Side-chain swaps in a minibinder against a nuclear transport factor 2 family protein

The binder covered a mixed surface on its target, a nuclear transport factor 2 family protein: a nonpolar patch of phenylalanines and proline, a helix bearing glutamates, and loops offering an aspartate, an arginine and exposed backbone. All structures and outcomes described here were computed, and none was measured.

Target sequence: MCEGSGTVSVLDELVRMETEGWQALTTPSGADYYDEHLTANAMMAFPFGVMGREEAVESLRAGDPWASFEISEPQVVELTDDSAILVYRASAQREGAPAYTAVMTSVFVREDGRWLLAFHQQSPT

Starting binder sequence: MLELARKAMEKFVEKLKEKLDDPDIEIEVELVYESGNIFIFELKFRGHTAKVQVQLDPENPSRGVDFPVYGPGPYAKILNEVAKELRKEQ

Predicted structure:
């Protein structure tokens, strides 16, 4: 049963990218992942407003790591050959704190053969 | 839940003053977002602005709380340390 398309889907690629980001954020140096994988003019949006790339990386670098996370119900909207939107549900918890749950939207673009995060938004649930 | 969120933020501010070693510092606090168990406060002090979320446990709001800190600045690390210390006290 080795027959099949043999190619990794865009959904699978972006779930891997997003999971790597969450895994990085479980460590004290998690912001380094985003410093390497954000587009030059990336933005992150929250209910209180929008952070640009440097603000977002600095905020992540100062933050306390997540103790655990779970990604579920991932879906992808392919915009072009080099751009797509990943939407999923996340549940995450810091040690000693209640779980945070939200619907996450991540816009990825491909630059020089690599997926980079161009935009991220969190909708708490 | 708002009253519990305000009391949680009062504890955050008291701890912040201790971390800054400035018990008389004036810290302006304003609620700027409220939805369900999530409250976001804007803190202004020393010419800087930071946003700190009070996230209550919806099943046990009097006991469970987290303080996600948003925004850059010279105080982001201190604010996150306050959040971490308060989580340890629960």
């Amino acid at each position: 049963m080795c027959e099949g398309s043999g190619t990794v889907s865009v959904l699978d690629e972006l779930v891997r990218m997003e999971t790597e980001g969450w895994q990085a954020l479980t460590t004290p140096s998690g912001a380094d992942y985003y410093d390497e994988h954000l587009t030059a003019n990336a933005m992150m949006a929250f209910p209180f407003g929008v952070m640009g790339r440097e603000e977002a990386v600095e905020s992540l670098r100062a933050g306390d790591p997540w103790a655990s996370f779970e990604i579920s119900e991932p879906q992808v909207v392919e915009l072009t050959d080099d751009s797509a939107i990943l939407v999923y549900r996340a549940s995450a918890q810091r040690e000693g704190a209640p779980a945070y749950t939200a619907v996450m939207t991540s816009v990825f673009v491909r630059e020089d053969g690599r997926w980079l995060l161009a935009f991220h938004q969190q909708s708490p649930t | 839940m708002l009253e519990l969120a305000r009391k949680a933020m009062e504890k955050f501010v008291e701890k912040l003053k201790e971390k800054l070693d400035d018990p008389d510092i004036e810290i302006e606090v304003e609620l700027v977002y409220e939805s369900g168990n999530i409250f976001i406060f804007e803190l202004k002090f020393r010419g800087h602005t930071a946003k700190v979320q009070v996230q209550l446990d919806p099943e046990n709001p009097s006991r469970g709380v987290d303080f996600p800190v948003y925004g850059p600045g010279p105080y982001a690390k201190i604010l996150n340390e306050v959040a971490k210390e308060l989580r340890k006290e629960q």

The 90-residue binder met this surface with four strands, several loops and its second helix. Each step made one or more swaps in the working design, the best binder up to that point, and was judged against it.

1. D66F replaced the binder's Asp66 on strand 4, which formed a salt bridge with target Arg94 and lay against Ala97. Predicted binding was far weaker, and the swap was dropped. The binder could not be placed reliably, so no new contacts could be read. Losing the charge pair was a plausible cause.

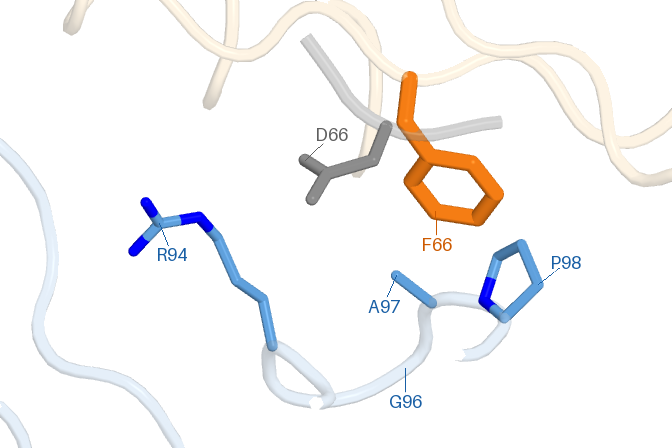
D66F, with the old side chain in gray, the new one in orange, and target Arg94, Gly96, Ala97 and Pro98 in blue. Here and below, any dashes link polar atoms that lie close in one sampled model; the discussion ignores those that don't recur across predictions.

2. P68Q changed a strand 4 proline that only grazed target Arg94. The calculation strongly favored the swap, and it entered the working design. Gln68 hydrogen-bonded to Arg94, while binder Ile40 gained contact with target Pro47, and binder Asp66 with target Pro98. The longer, polar side chain probably helped by giving the arginine another partner, and removing proline may also have suited the strand.

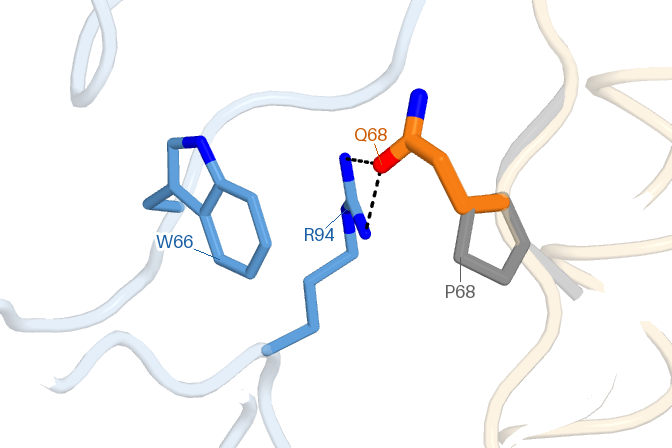
P68Q beside target Trp66 and Arg94.

3. G64D+V65I altered a loop glycine at the fringe of target Pro98 and a strand 4 valine that skimmed Ala97 and Pro98. The pair was expected to hurt and was discarded. Both new residues kept the same marginal contacts, which left the loss unexplained and neither swap singled out.

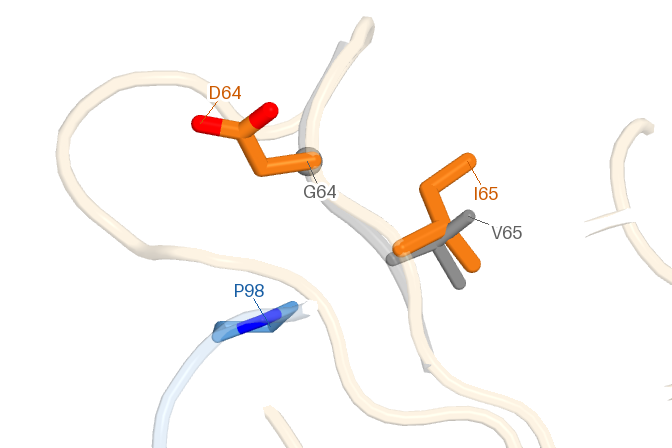
G64D+V65I with target Pro98.

4. N80E acted on helix 2, where Asn80 rested against target Ala62 and hydrogen-bonded to its backbone. It was predicted to destabilize the complex greatly, so Asn80 stayed. Glu80 instead touched target Gly63 and bonded to the backbone of Asp64, which also gained a salt bridge with binder Lys84. These contacts apparently could not repay the loss of the Ala62 bond, or the cost of bringing two acidic residues together.

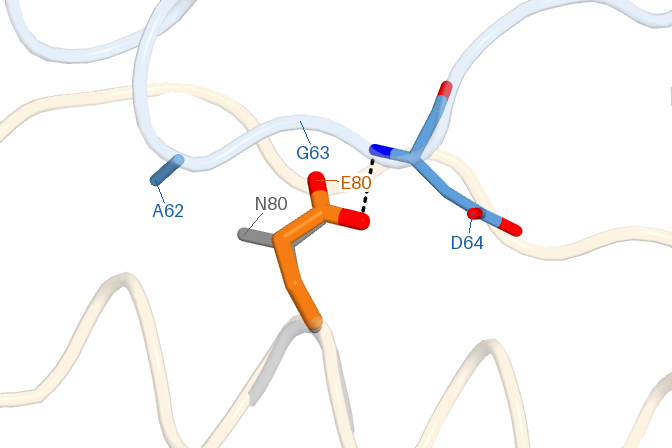
N80E alongside target Ala62, Gly63 and Asp64.

5. D66V exchanged the aspartate that paired with target Arg94 and now touched both Ala97 and Pro98. The swap was strongly disfavored by the calculation and set aside. Val66 contacted target Pro98 and Tyr100, with no salt bridge. Nearby, binder Gln55 traded its backbone partner, target Ala99, for Thr101 and Thr125, and binder Asp57 left target Pro98. As in step 1, a nonpolar residue seemed a poor substitute for the charge.

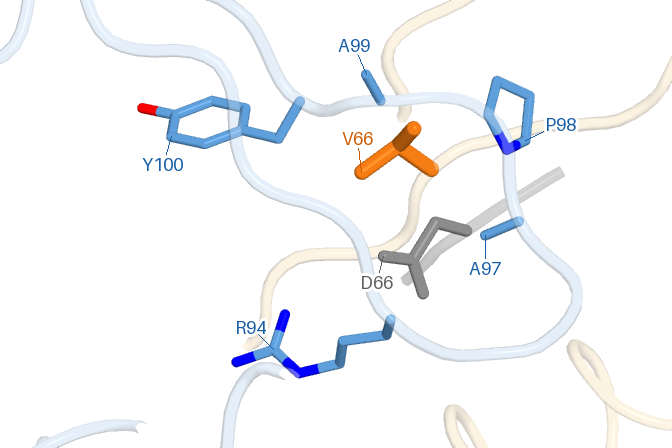
D66V with target Arg94, Ala97, Pro98, Ala99 and Tyr100.

6. K51Y+G64H replaced a strand 3 lysine lying against target Phe48 and the loop glycine near Pro98. Predicted binding was stronger, and both swaps were carried forward. Tyr51 kept the Phe48 contact, while His64 settled against target Ala97 and Pro98 and hydrogen-bonded to the Gly96 backbone. The backbone of binder Gly73 also gained a bond to target Glu58. Aromatic pairing, fuller coverage of the target loop or both could have contributed, since neither swap was tried alone.

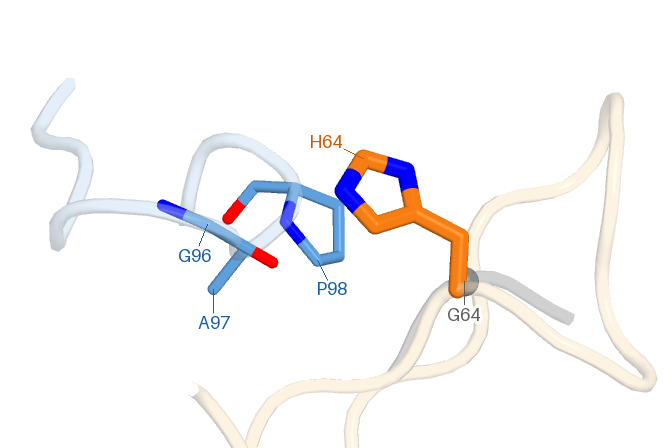
G64H next to target Gly96, Ala97 and Pro98.

7. Y70F removed the hydroxyl from a strand 4 tyrosine seated on target Phe46 and Phe48. Predicted binding was about the same, and Tyr70 remained. Phe70 met the same rings, suggesting that the hydroxyl added little.

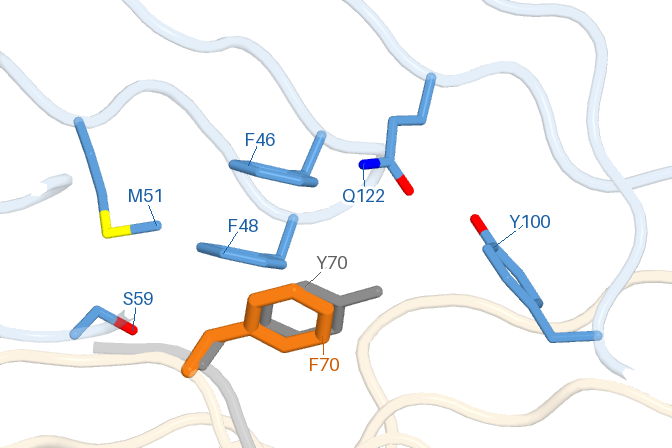
Y70F among target Phe46, Phe48, Met51, Ser59, Tyr100 and Gln122.

8. Q55N shortened a strand 3 glutamine that hydrogen-bonded to the backbone of target Ala99 and leaned on Tyr100. The swap was predicted to be tolerated, but was not adopted. Asn55 lost the bond and only brushed target Pro98 and Tyr100, so the glutamine's contacts may have been worth less than they appeared.

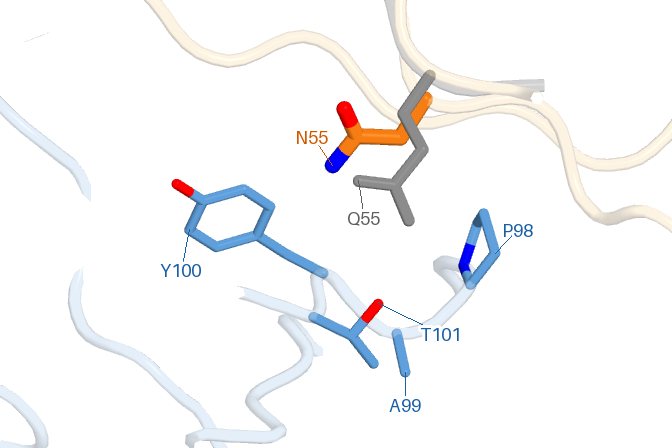
Q55N with target Pro98, Ala99, Tyr100 and Thr101.

9. Y33F took the hydroxyl off a strand 1 tyrosine in contact with target Pro47. The calculation had no clear preference, and the working design was unchanged. Phe33 still lay against the proline, a contact that presumably depended on the ring.

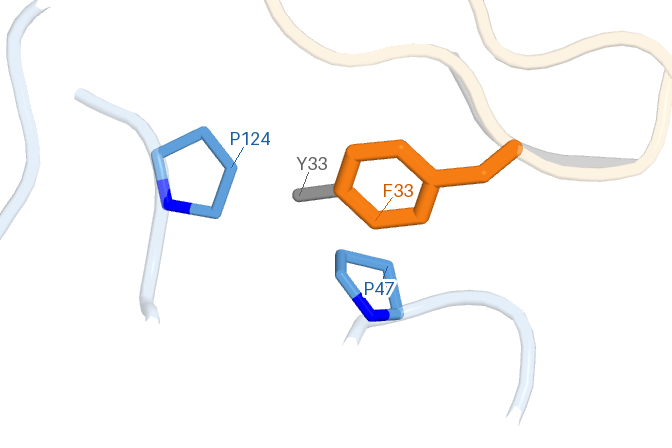
Y33F near target Pro47 and Pro124.

10. Q68Y put an aromatic ring in place of the glutamine hydrogen-bonded to target Arg94. It was predicted to be very damaging, and Gln68 was retained. Tyr68 hardly reached the arginine. Binder Tyr70 gained contact with target Met51, while binder Arg87 lost target Ala97. Proline and tyrosine both lacked the Arg94 bond and fared much worse than glutamine, which pointed to that bond as the useful feature.

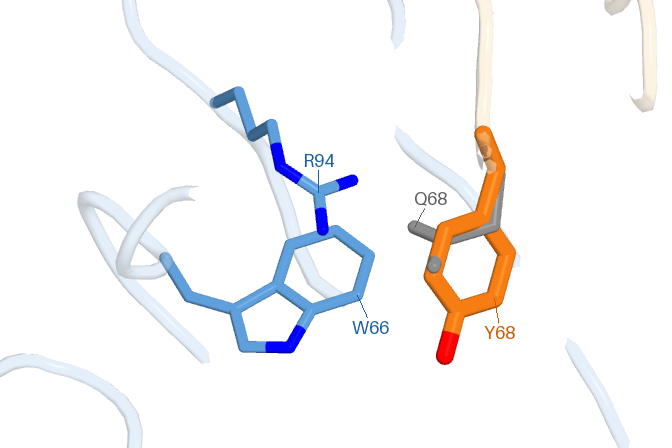
Q68Y beside target Trp66 and Arg94.

11. I40L moved the branch point of a strand 2 side chain nestled against target Pro47 and Phe48. It was expected neither to help nor to hurt, so Ile40 stayed. Leu40 reached both residues, and a nonpolar group of equal size seemed to serve as well.

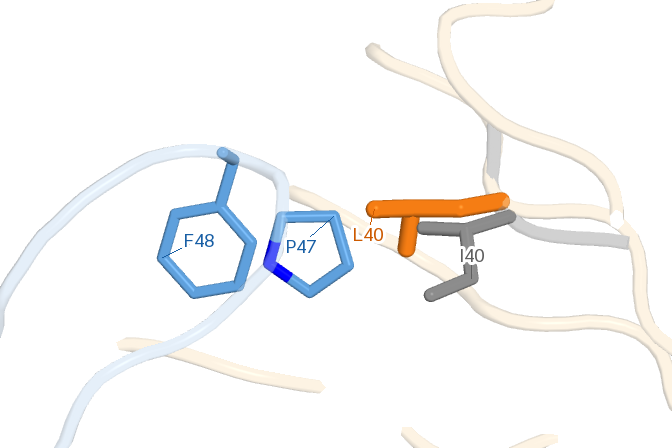
I40L with target Pro47 and Phe48.

12. K77H changed a helix 2 lysine that made only glancing contact with target Ala62. Predicted binding hardly moved, and the swap was not kept. His77 sat more fully against the alanine, but this small extra surface apparently counted for little.

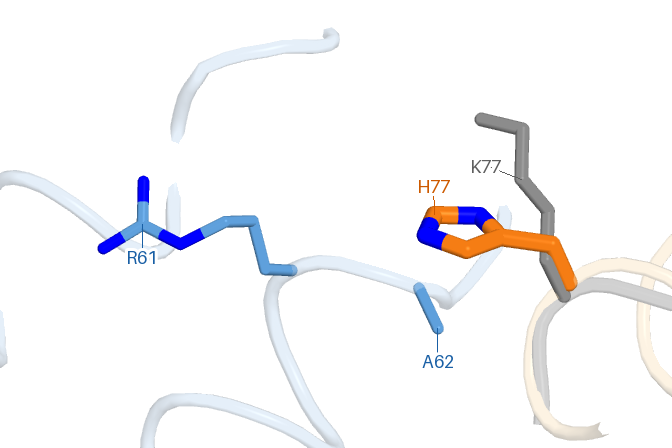
K77H near target Arg61 and Ala62.

13. Y70H placed a smaller, more polar ring where tyrosine met target Phe46 and Phe48. The calculation treated it as neutral, and Tyr70 again remained. His70 held both contacts, and binder Gln68 picked up one with target Trp66. Taken with step 7, this suggested that several kinds of flat ring could fill the site.

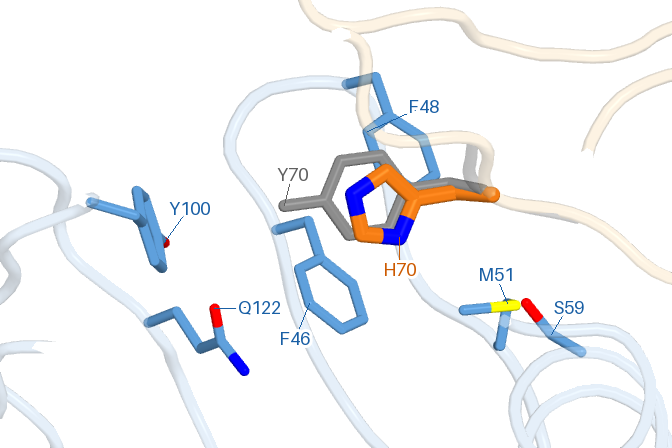
Y70H among target Phe46, Phe48, Met51, Ser59, Tyr100 and Gln122.

14. D57L+D66W replaced a loop aspartate touching target Pro98 and the strand 4 aspartate paired with Arg94. Predicted binding was much weaker, and both swaps were dropped. Leu57 still touched Pro98, and the new tryptophan spread over target Trp66, Arg94, Ala97 and Pro98. However, the salt bridge was gone, binder His64 lost its hold on target Gly96 and Ala97, and binder Gln55 left target Tyr100. The missing charge fitted steps 1 and 5, although a cost from D57L could not be excluded.

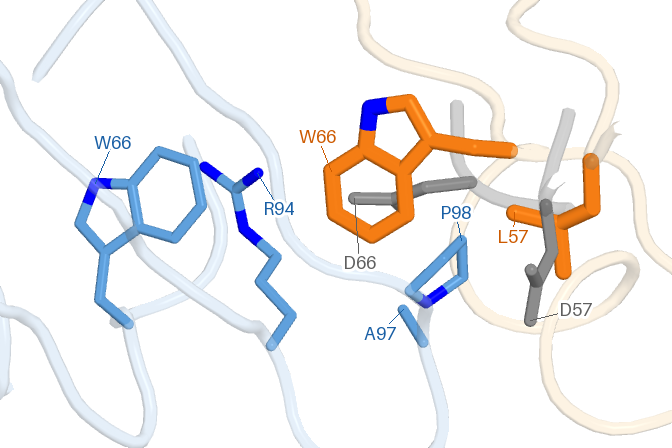
D57L+D66W with target Trp66, Arg94, Ala97 and Pro98.

15. K84H altered a helix 2 lysine lying alongside target Asp64. It was predicted to be tolerated without advantage, and Lys84 was kept. His84 preserved the contact and added a hydrogen bond to the aspartate, perhaps only making up for the lysine's lost charge.

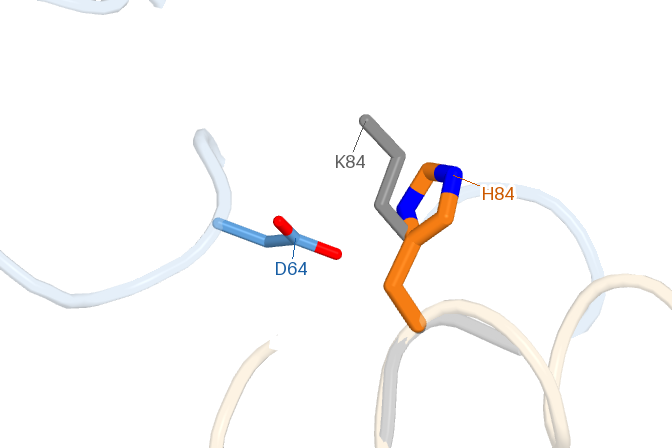
K84H beside target Asp64.

16. I38V trimmed a strand 2 isoleucine resting on target Pro124. The complex was predicted to be about as stable as before, and Ile38 stayed. Val38 still reached the proline, so the extra carbon appeared dispensable.

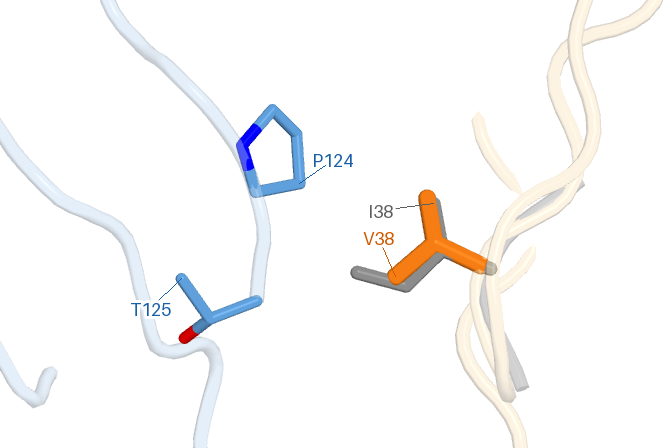
I38V with target Pro124 and Thr125.

17. K77E reversed the charge of the helix 2 lysine at the edge of target Ala62. Predicted binding was essentially unchanged, and the swap was passed over. Glu77 was just as peripheral. With lysine, histidine and glutamate faring alike, charge seemed unimportant here.

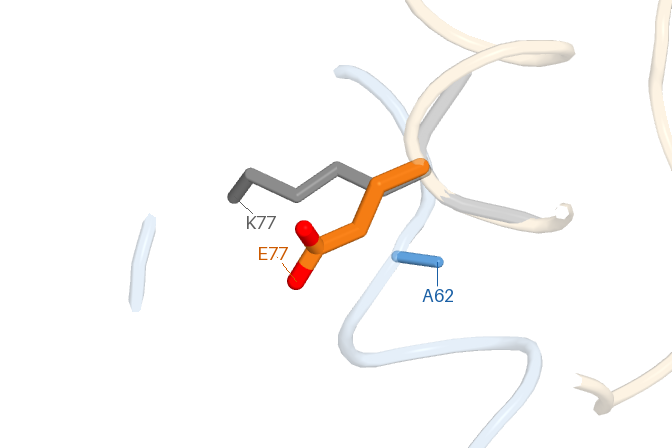
K77E near target Ala62.

18. G71A added a methyl group to a loop glycine whose backbone hydrogen-bonded to target Ser59. The swap was predicted to be advantageous and joined the working design. Ala71 made the same bond, so the contacts did not explain the gain. Alanine allows fewer backbone conformations than glycine and may have steadied the loop.

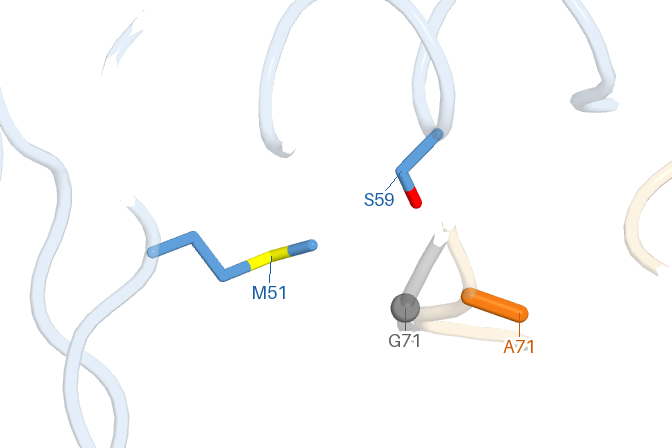
G71A with target Met51 and Ser59.

19. I40V+A71F shrank the isoleucine against target Pro47 and Phe48 and enlarged the alanine whose backbone bonded to Ser59. The pair was expected to hurt severely and was rejected. Val40 kept only a faint contact with Phe48. Phe71 lost the backbone bond and merely grazed target Met51 and Ser59, and the bond from binder Gly73 to target Glu58 also disappeared. Too little bulk at position 40, too much at 71, or both could have been responsible.

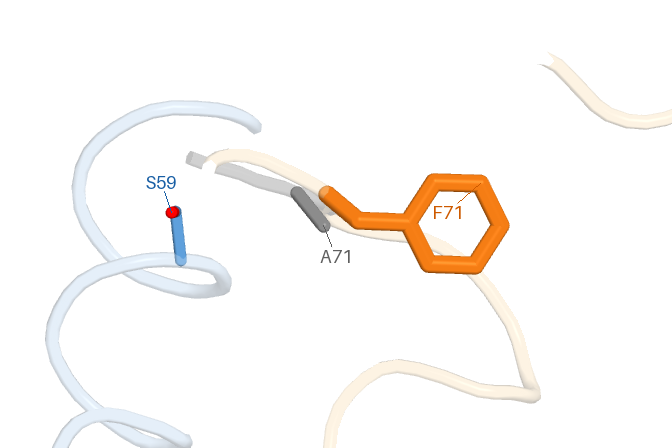
A71F beside target Ser59.

The best design overall carried P68Q+K51Y+G64H+G71A. Its predicted binding was far stronger than that of the starting binder, and its interface was modelled with confidence.

Final binder sequence: MLELARKAMEKFVEKLKEKLDDPDIEIEVELVYESGNIFIFELKFRGHTAYVQVQLDPENPSRHVDFQVYAPGPYAKILNEVAKELRKEQ

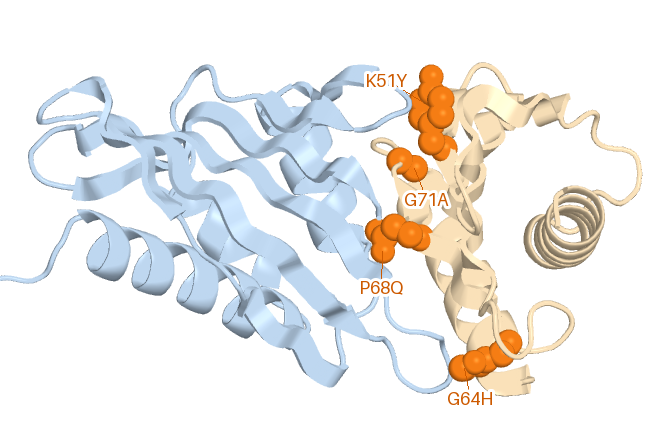
The whole final complex, with the target in pale blue, the binder in pale orange and the side chains that differ from the start as orange spheres.

The predictions most clearly favored polar partners for target Arg94: an aspartate at binder position 66 for the salt bridge and a glutamine at 68 for a hydrogen bond. They also preferred asparagine to glutamate at 80, where the short, neutral amide reached the backbone of target Ala62. Binder Tyr51 and His64 were favored as a pair, against target Phe48 and the Gly96 to Pro98 loop respectively. Alanine was preferred at binder position 71, in the loop whose backbone bonded to target Glu58 and Ser59.

On the nonpolar surface, the predictions allowed more latitude. They accepted each ring tried at binder position 70 over target Phe46 and Phe48, tyrosine or phenylalanine at 33 over Pro47, isoleucine or leucine at 40 against Pro47 and Phe48, and isoleucine or valine at 38 against Pro124. The swaps tried at binder positions 55, 77 and 84 made little difference.

The calculations argued against nonpolar residues at binder position 66, even one that covered more of the target, and against proline or tyrosine at 68 and glutamate at 80. G64D+V65I and I40V+A71F were disfavored as combinations. Overall, the predictions favored a binder that kept the nonpolar patch covered while preserving its polar bonds to the target's arginine and helix.